# Shaping a nanobody interface against Otu1

The target is the putative ubiquitin thioesterase Otu1 of Schizosaccharomyces pombe: MSSLRLRLKYENQSAVETVEANATVGSFLDLVAAKFSLPRNSIALKFGFPPQDIPLVNSDVPLSTLVSSGQQILVLKNAATSFSTNEPAKPPIPNAATKPTFPPQTEISNPPAVSHQSKNTSQDPPYVSTPIGDIALRVMPDDNSCLFRALSKPLGFSPYELREIVANQVLSNPDIYSTAILGKPSIEYASWIRKETSWGGYIELSILSSHFGVEICSVDVKTGRVDSYNPQPATGQRTYIVYSGIHYDLAALAAVLWDTDVDVVLFDASDVTITPYVQQLASLLKNMHYYTDTASFSIRCTICGTGLVGEKDATAHALATGHTQFGEY

The starting nanobody is: DVQLVESGGGLVQPGGSLRLSCAASGFTFSHYDVGWFRQAPGKEREFIGAISGGGSYTYYAVSEKGRFTISRDNSKNTLYLQMNSLRPEDTAVYYCAADFGTSYEWRSPTEYDYWGQGTLVTVSS

Modelled complex:
Amino acid sequence: MSSLRLRLKYENQSAVETVEANATVGSFLDLVAAKFSLPRNSIALKFGFPPQDIPLVNSDVPLSTLVSSGQQILVLKNAATSFSTNEPAKPPIPNAATKPTFPPQTEISNPPAVSHQSKNTSQDPPYVSTPIGDIALRVMPDDNSCLFRALSKPLGFSPYELREIVANQVLSNPDIYSTAILGKPSIEYASWIRKETSWGGYIELSILSSHFGVEICSVDVKTGRVDSYNPQPATGQRTYIVYSGIHYDLAALAAVLWDTDVDVVLFDASDVTITPYVQQLASLLKNMHYYTDTASFSIRCTICGTGLVGEKDATAHALATGHTQFGEY
Amino acid sequence: DVQLVESGGGLVQPGGSLRLSCAASGFTFSHYDVGWFRQAPGKEREFIGAISGGGSYTYYAVSEKGRFTISRDNSKNTLYLQMNSLRPEDTAVYYCAADFGTSYEWRSPTEYDYWGQGTLVTVSS
């Protein structure tokens, strides 16, 4: 009698389980629910690379048709909802193709927060408690790809892939992305934005919003201003990034502050309550002085990236370097 | 089929050096960030460092700064870990891992979805 030996991974727990060769997806789901003490309808399972959902709606399917012995199964808790076993699986949201997408309409409202601090560390991310749960800052690595890293999870593509999408859109639409708009010819801009050392800004946000049909809201920490990039056509989804002057981070609804795997990063664009909650997070961040004051850098050279203070500085830079293309900082 | 295969582990004396390799196949290596982790007996997996897809940015655990160097050769689809001034407490299984854009905290092993099998490094006199 053959069996499958699988490595189960749930948060900081790992276990090797042996299941019968004839085990179904349904019986395996029951085993996982019992093993980790999770509600059966809160569980999502992923396998392989890129990680793919195990379809749970077809509970009679033999597990052995989907996975092989020795593979790792990622066990995820959907923190936002109870998932009815009688509902068909929702189709993936088109622009989040690699992430299992559970509707954010789940019961996100929590009892009033009794603590703003994680019980696990003094190094919890900044967050605000709201009636729908904790809105937390997910800090991106400190490099020039931070915009693309912040958007990778909501849009479902790596920073490299997002840069390629931008470059291809620029090249495919030269009438829209002219030298006047880009500050350089579209071919040169496309080559430049493909480099992982090139910092992305509003042009990239506009392109990515329209390409994926996702509204992107950038919330400025210093001013509280919300810049909305509205796609046409729209999928009805919205994501929030937090701009701190020279860095982008992601705002997430965190069911578990220390577990980014169960974050909600896509919201219903018609939900008018989320933007004010992210603005509360921005206000907290402002009070923590979590921003770089770029008022002294009102413009930048789009050729070398140098930050410049006013038109006198731009003129001096142009005389010194020969660079005459400038954009807002 | 995606594979990450570590090699170069073995027995080394304290104060010695070792270079680990991780051969990648089944995906476009240069598109993704990759990192090194280790797990000593009875301990949790520990972040060592990571390198961006193009290799322009490297990040290290504070405790490993200055002794270990991460590099990649995208023409060979290979990730490297150069370890110098090795100590007995560096004895562990060393893993490479890939971040496919579903993670934004690459210091945590729970944020990496694909892993190699590991290579054992033993530092002993």

Residues are numbered sequentially along each chain, not by an antibody scheme. All structures and outcomes here are computed rather than measured, and real binding may differ.

The site is largely made of loops and is rich in acidic residues. The binder's CDR2 loop hydrogen-bonds to target Glu196 and Asp143. In CDR1, His31 rests on target Tyr160, and Asp33 forms a salt bridge with target Arg149. In CDR3, Trp106 meets target Pro141, while Tyr104 lies among target Arg138, Met140, Lys153, Leu250 and Thr260. Each candidate is built on the working design, the best so far, and compared with it.

## Contacts across the three loops

The first candidate has serine in place of Tyr57 and tyrosine in place of Glu111. Predicted binding goes down. The Tyr57 ring covers target Asp143, Glu196 and Thr197, whereas the small serine reaches only Asp143. Position 111 trades a hydrogen bond to target Thr260 for one to Arg149, and the binder docks differently. Lost aromatic packing is a plausible cause, though neither substitution is tested alone.

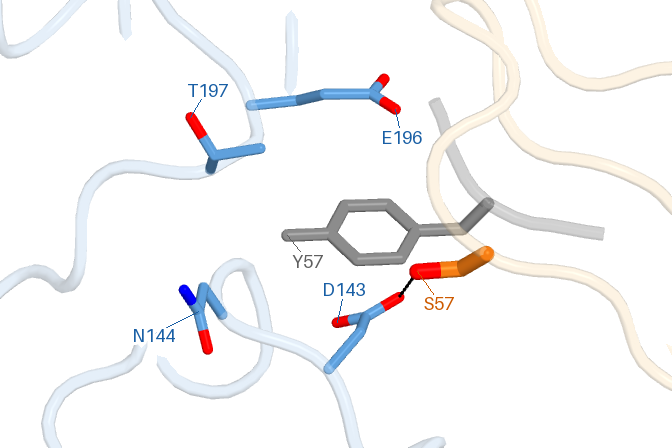
Serine in place of Tyr57 near target Asp143, Glu196 and Thr197, with the old side chain gray, the new one orange and target residues blue. These views use one predicted model apiece and draw its polar contacts as dashes; the discussion ignores those that don't recur across predictions.

Next come valine in place of Thr102, tyrosine in place of Trp106 and alanine in place of Glu111. Their predicted affinity exceeds that of the working design. In a new pose, Val102 settles against target Gly156 and Phe157, where threonine made only glancing contacts elsewhere. Tyr106 stays on target Pro141. Ala111 gives up the bond to target Thr260 but removes a negative charge beside Asp261, which may relieve repulsion. All three are carried forward.

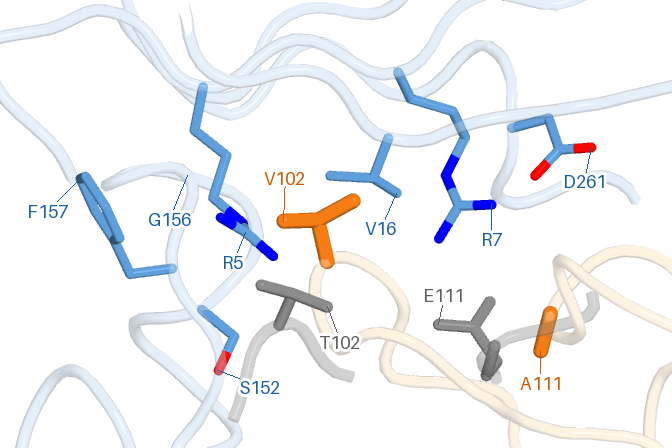
Valine in place of Thr102 and alanine in place of Glu111, with target Gly156, Phe157 and Asp261.

With tryptophan in place of Asp33 and histidine in place of Glu105, modelled binding is far weaker. Asp33 pairs with target Arg149, while Glu105 only brushes target Thr260. The altered binder cannot be placed reliably, so its contacts are unknown. Replacing a small salt-bridging acid with a bulky neutral ring is the likelier problem.

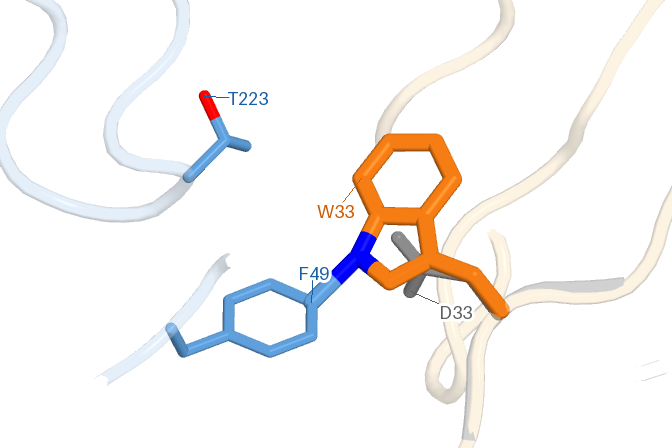
Tryptophan in place of Asp33, with the old binder laid onto the new pose and target Phe49 and Thr223 drawn.

## The middle of CDR3

Relative to the working design, threonine in place of Val102 with aspartate in place of Ser103 probably makes a poorer binder in the prediction. Thr102 loses valine's packing. Ser103 has no stable partner, while Asp103 hydrogen-bonds to target Thr260 but brings its charge near Asp261. The repulsion may outweigh the new bond.

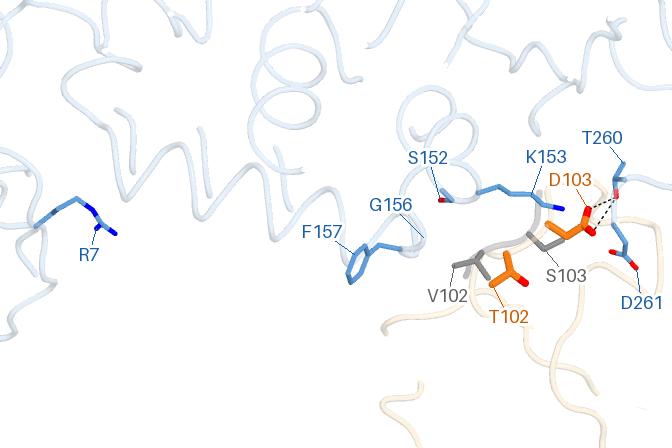
Threonine in place of Val102 and aspartate in place of Ser103, with target Phe157, Thr260 and Asp261.

With threonine in place of Val102 alone, predicted binding stays put. The side chain leaves target Gly156 and Phe157 and merely grazes Lys153, so that packing seems dispensable here. This also points to Asp103 as the source of the previous candidate's probable loss.

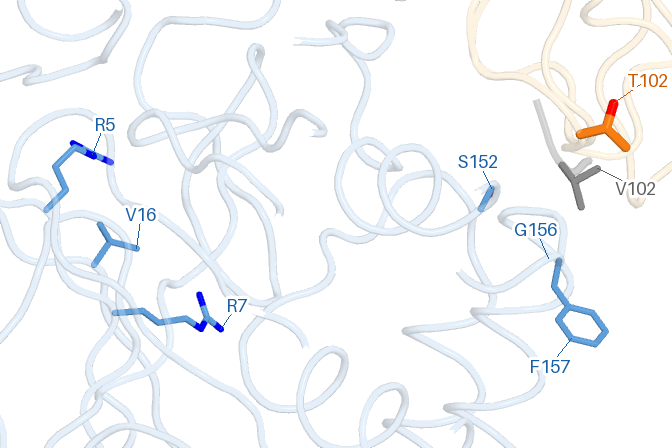
Threonine in place of Val102, with target Ser152, Gly156 and Phe157.

The computed affinity with threonine in place of Val102 and phenylalanine in place of Tyr106 roughly equals that of the working design. Position 102 loosens as before, and Phe106 still lies against target Pro141. Aromatic faces suit proline rings, and the tyrosine hydroxyl appears unnecessary. The working design keeps Val102 and Tyr106.

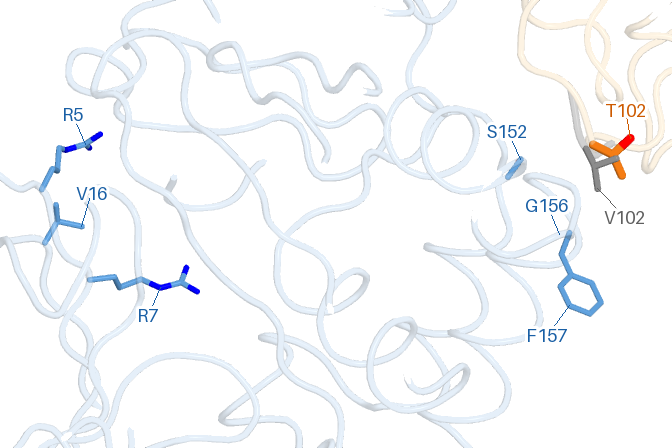
Threonine in place of Val102, shown with target Gly156 and Phe157.

## CDR1 and target Tyr160

With leucine in place of both His31 and Tyr32, binding is predicted to be weaker. Leu31 still touches target Tyr160 but cannot reproduce histidine's hydrogen bond, and Leu32 loses faint contacts with target Ser158 and Glu161. As the pose shifts, binder Asp33 and Gly53 gain bonds to Tyr160, apparently without making up the loss.

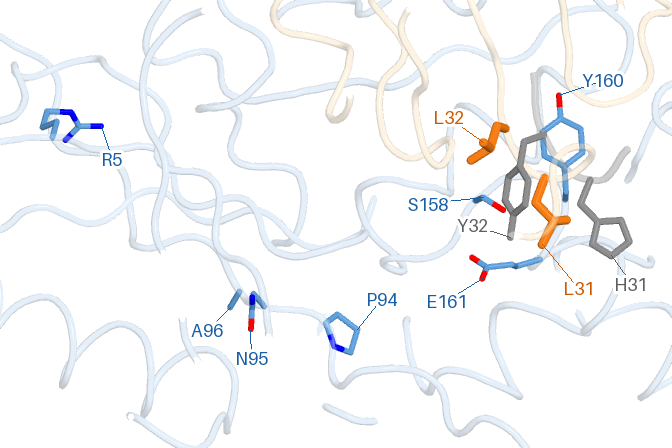
Leucine in place of His31 and Tyr32, with target Ser158, Tyr160 and Glu161.

## CDR3 and the neighbouring CDR2

Isoleucine in place of Val102 and arginine in place of Thr110 are expected to make a slightly better binder than the working design. Ile102 keeps contact with target Gly156 but not Phe157. Where Thr110 hydrogen-bonds to target Asp261, the longer, positive arginine forms salt bridges with both Asp259 and Asp261. Charge pairing plausibly explains the small gain, and both substitutions are kept.

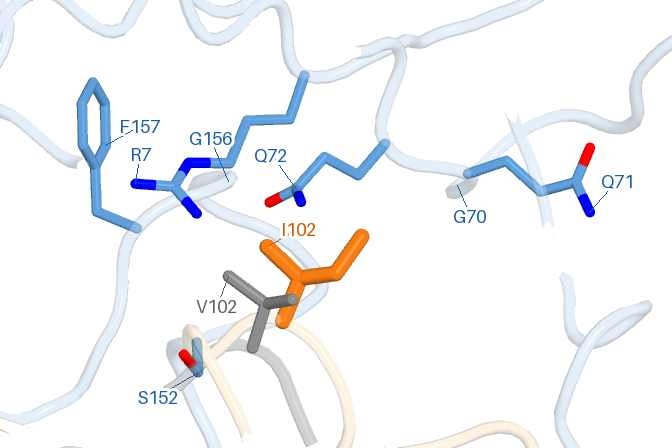
Isoleucine in place of Val102, with target Ser152, Gly156 and Phe157.

Now take threonine in place of both Ala50 and Ile102, with phenylalanine in place of Tyr106. Predicted binding goes down. Neither residue at position 50 holds a target contact, Thr102 only skims the surface around target Gly156, and Phe106 remains on target Pro141. The branched Thr50 might disturb the binder itself, but the contacts do not settle the cause.

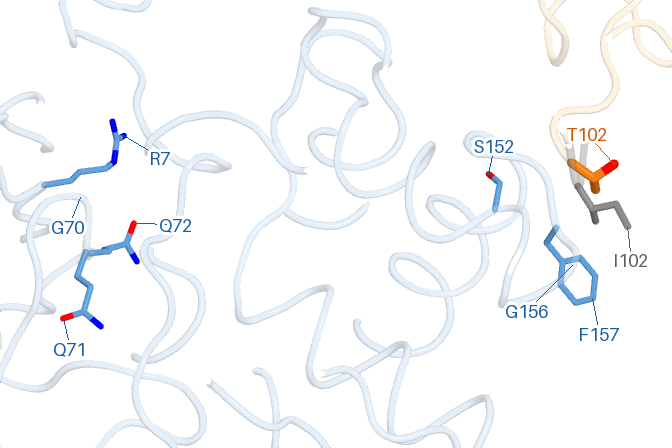
Threonine in place of Ile102, with target Ser152, Gly156 and Phe157.

Another candidate combines lysine in place of Ala98, threonine in place of Ile102 and phenylalanine in place of Tyr106. Its modelled affinity about matches that of the working design, which is retained. Position 98 has no lasting target contact either way. Thr102 lies against target Gly156 and Phe157, Phe106 keeps target Pro141, and binder Gly101 loses a backbone bond to target Ser152.

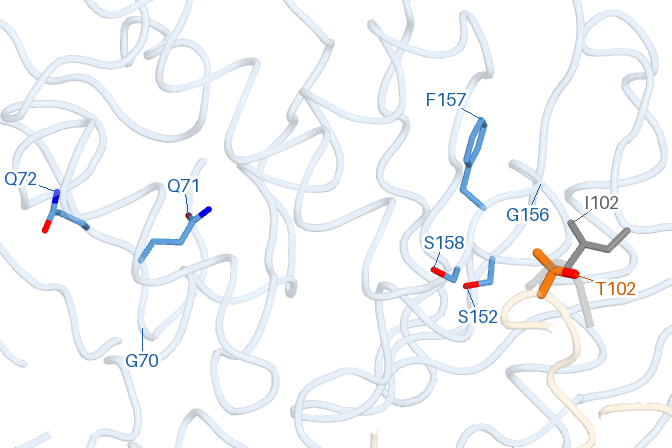
Threonine in place of Ile102, with target Gly156, Phe157 and Ser158.

With lysine in place of Ala98, valine in place of Ile102 and phenylalanine in place of Tyr106, predicted binding is weaker. Only position 102 differs from the previous candidate, yet valine also contacts target Gly156 and Phe157, so local packing does not explain the drop. The shifted pose may matter, since binder Tyr57 loses a hydrogen bond to target Asn144.

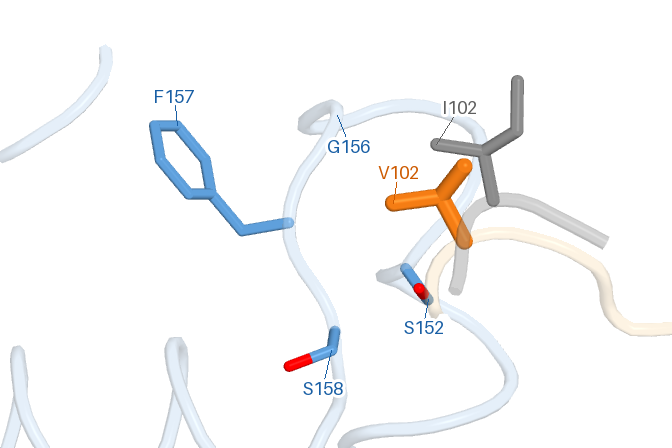
Valine in place of Ile102 near target Gly156 and Phe157, with the old binder laid onto the new pose.

Consider tyrosine in place of Gly53, together with lysine in place of Ala98, threonine in place of Ile102 and phenylalanine in place of Tyr106. Relative to the working design, these make a better predicted binder. Gly53 offers just a backbone bond to target Glu196, whereas tyrosine lays its ring against target Tyr160 and Glu196 and hydrogen-bonds to Arg163. Thr102 fits against target Ser152, Gly156 and Phe157. The other three substitutions are about neutral without Tyr53, so the gain can be traced to adding it. All four are carried forward.

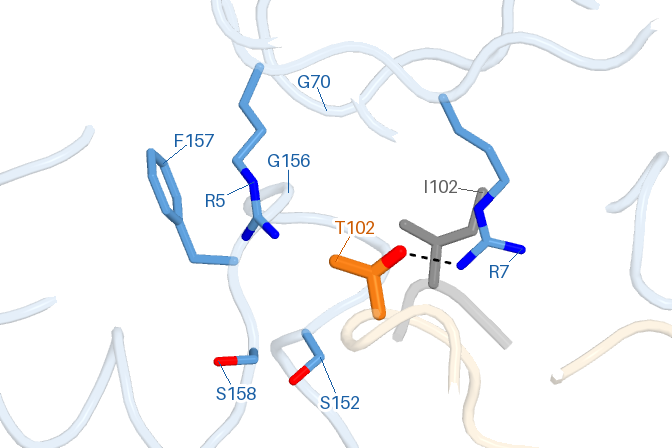
Threonine in place of Ile102, with target Ser152, Gly156, Phe157 and Ser158.

With glycine in place of Tyr53 and serine in place of Gly101, computed binding goes down. Ser101 restores the backbone bond to target Ser152, but position 53 loses target Tyr160 and Arg163 and scarcely reaches Glu196. Binder Tyr57 also lets go of target Asn144. This supports a role for the Tyr53 ring, though the serine may contribute to the drop.

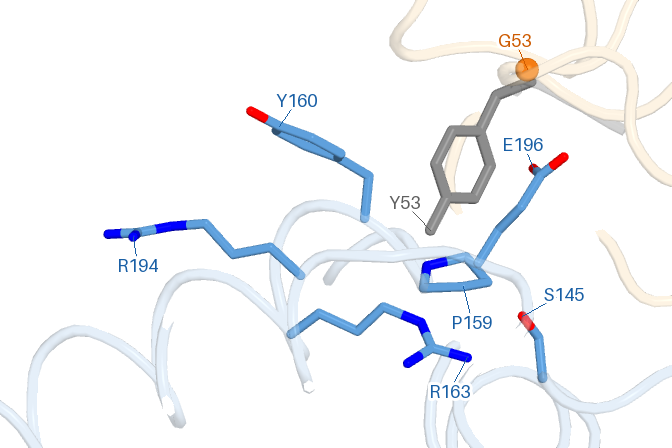
Glycine in place of Tyr53, with target Tyr160, Arg163 and Glu196.

## The framework and target Pro141

The affinity predicted for aspartate in place of Val62 and tryptophan in place of Phe106 about equals that of the working design. Framework position 62 goes from no stable contact to a faint one with target Thr121. The larger ring at 106 rests on the same target Pro141, seemingly adding little. Neither substitution is kept.

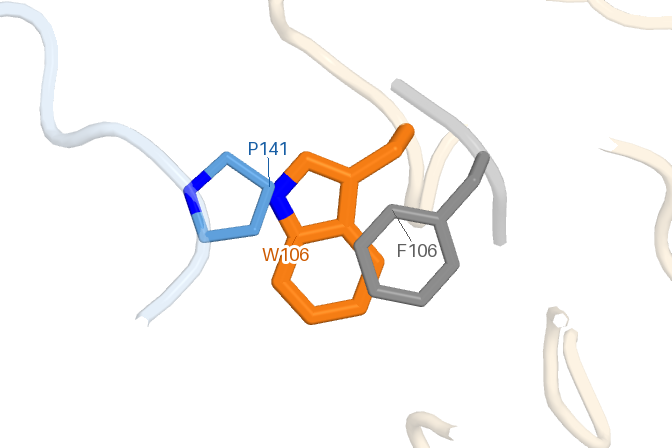
Tryptophan in place of Phe106, with target Pro141.

Modelled binding with valine in place of Glu64 is about the same. Neither side chain engages the target steadily, and contacts gained and lost elsewhere have no clear net effect. Glu64 stays.

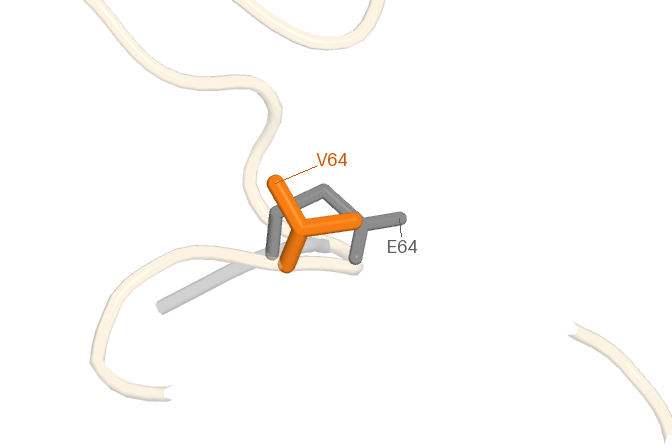
Valine in place of Glu64, with the old binder laid onto the new pose and no target residue near enough to draw.

## The whole interface

The best design differs from the start by Tyr53, Lys98, Phe106, Arg110 and Ala111. It is predicted to bind far better than the starting nanobody, through a confidently modelled interface.

Its sequence is: DVQLVESGGGLVQPGGSLRLSCAASGFTFSHYDVGWFRQAPGKEREFIGAISYGGSYTYYAVSEKGRFTISRDNSKNTLYLQMNSLRPEDTAVYYCAKDFGTSYEFRSPRAYDYWGQGTLVTVSS

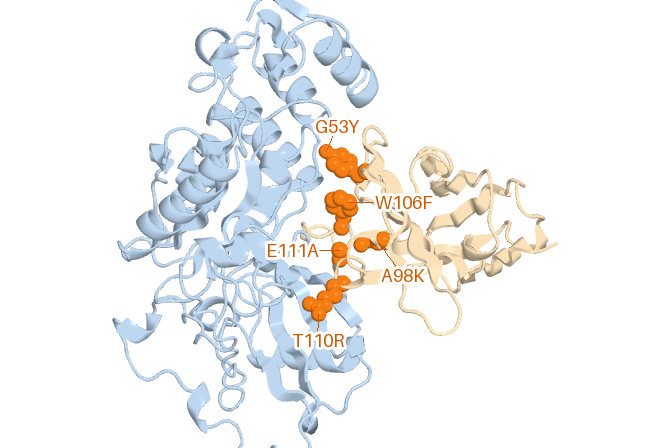
The final complex, with the target pale blue, the binder pale orange and side chains that differ from the start as orange spheres.

The predictions favor aromatic side chains that both cover surface and make hydrogen bonds. The clearest case is binder Tyr53, beside target Tyr160, Arg163 and Glu196, and Tyr57 also appears worth keeping. Binder Tyr59, Tyr104 and the serines and glycines around target Glu196 carry much of the remaining interface, though they are never varied. In CDR1, the favored designs keep an acid at 33 for target Arg149 and a hydrogen-bonding histidine at 31 for target Tyr160.

Near target Asp259 and Asp261, the predictions lean toward a positive side chain at binder position 110 and a small neutral one at 111. Any of the three aromatics tried serves at 106, and threonine suffices at 102, where the effect depends on the surrounding sequence. They argue against placing acids near target Asp261, stripping rings from CDR2 or putting bulk at 33, and show no clear benefit from the framework substitutions tried.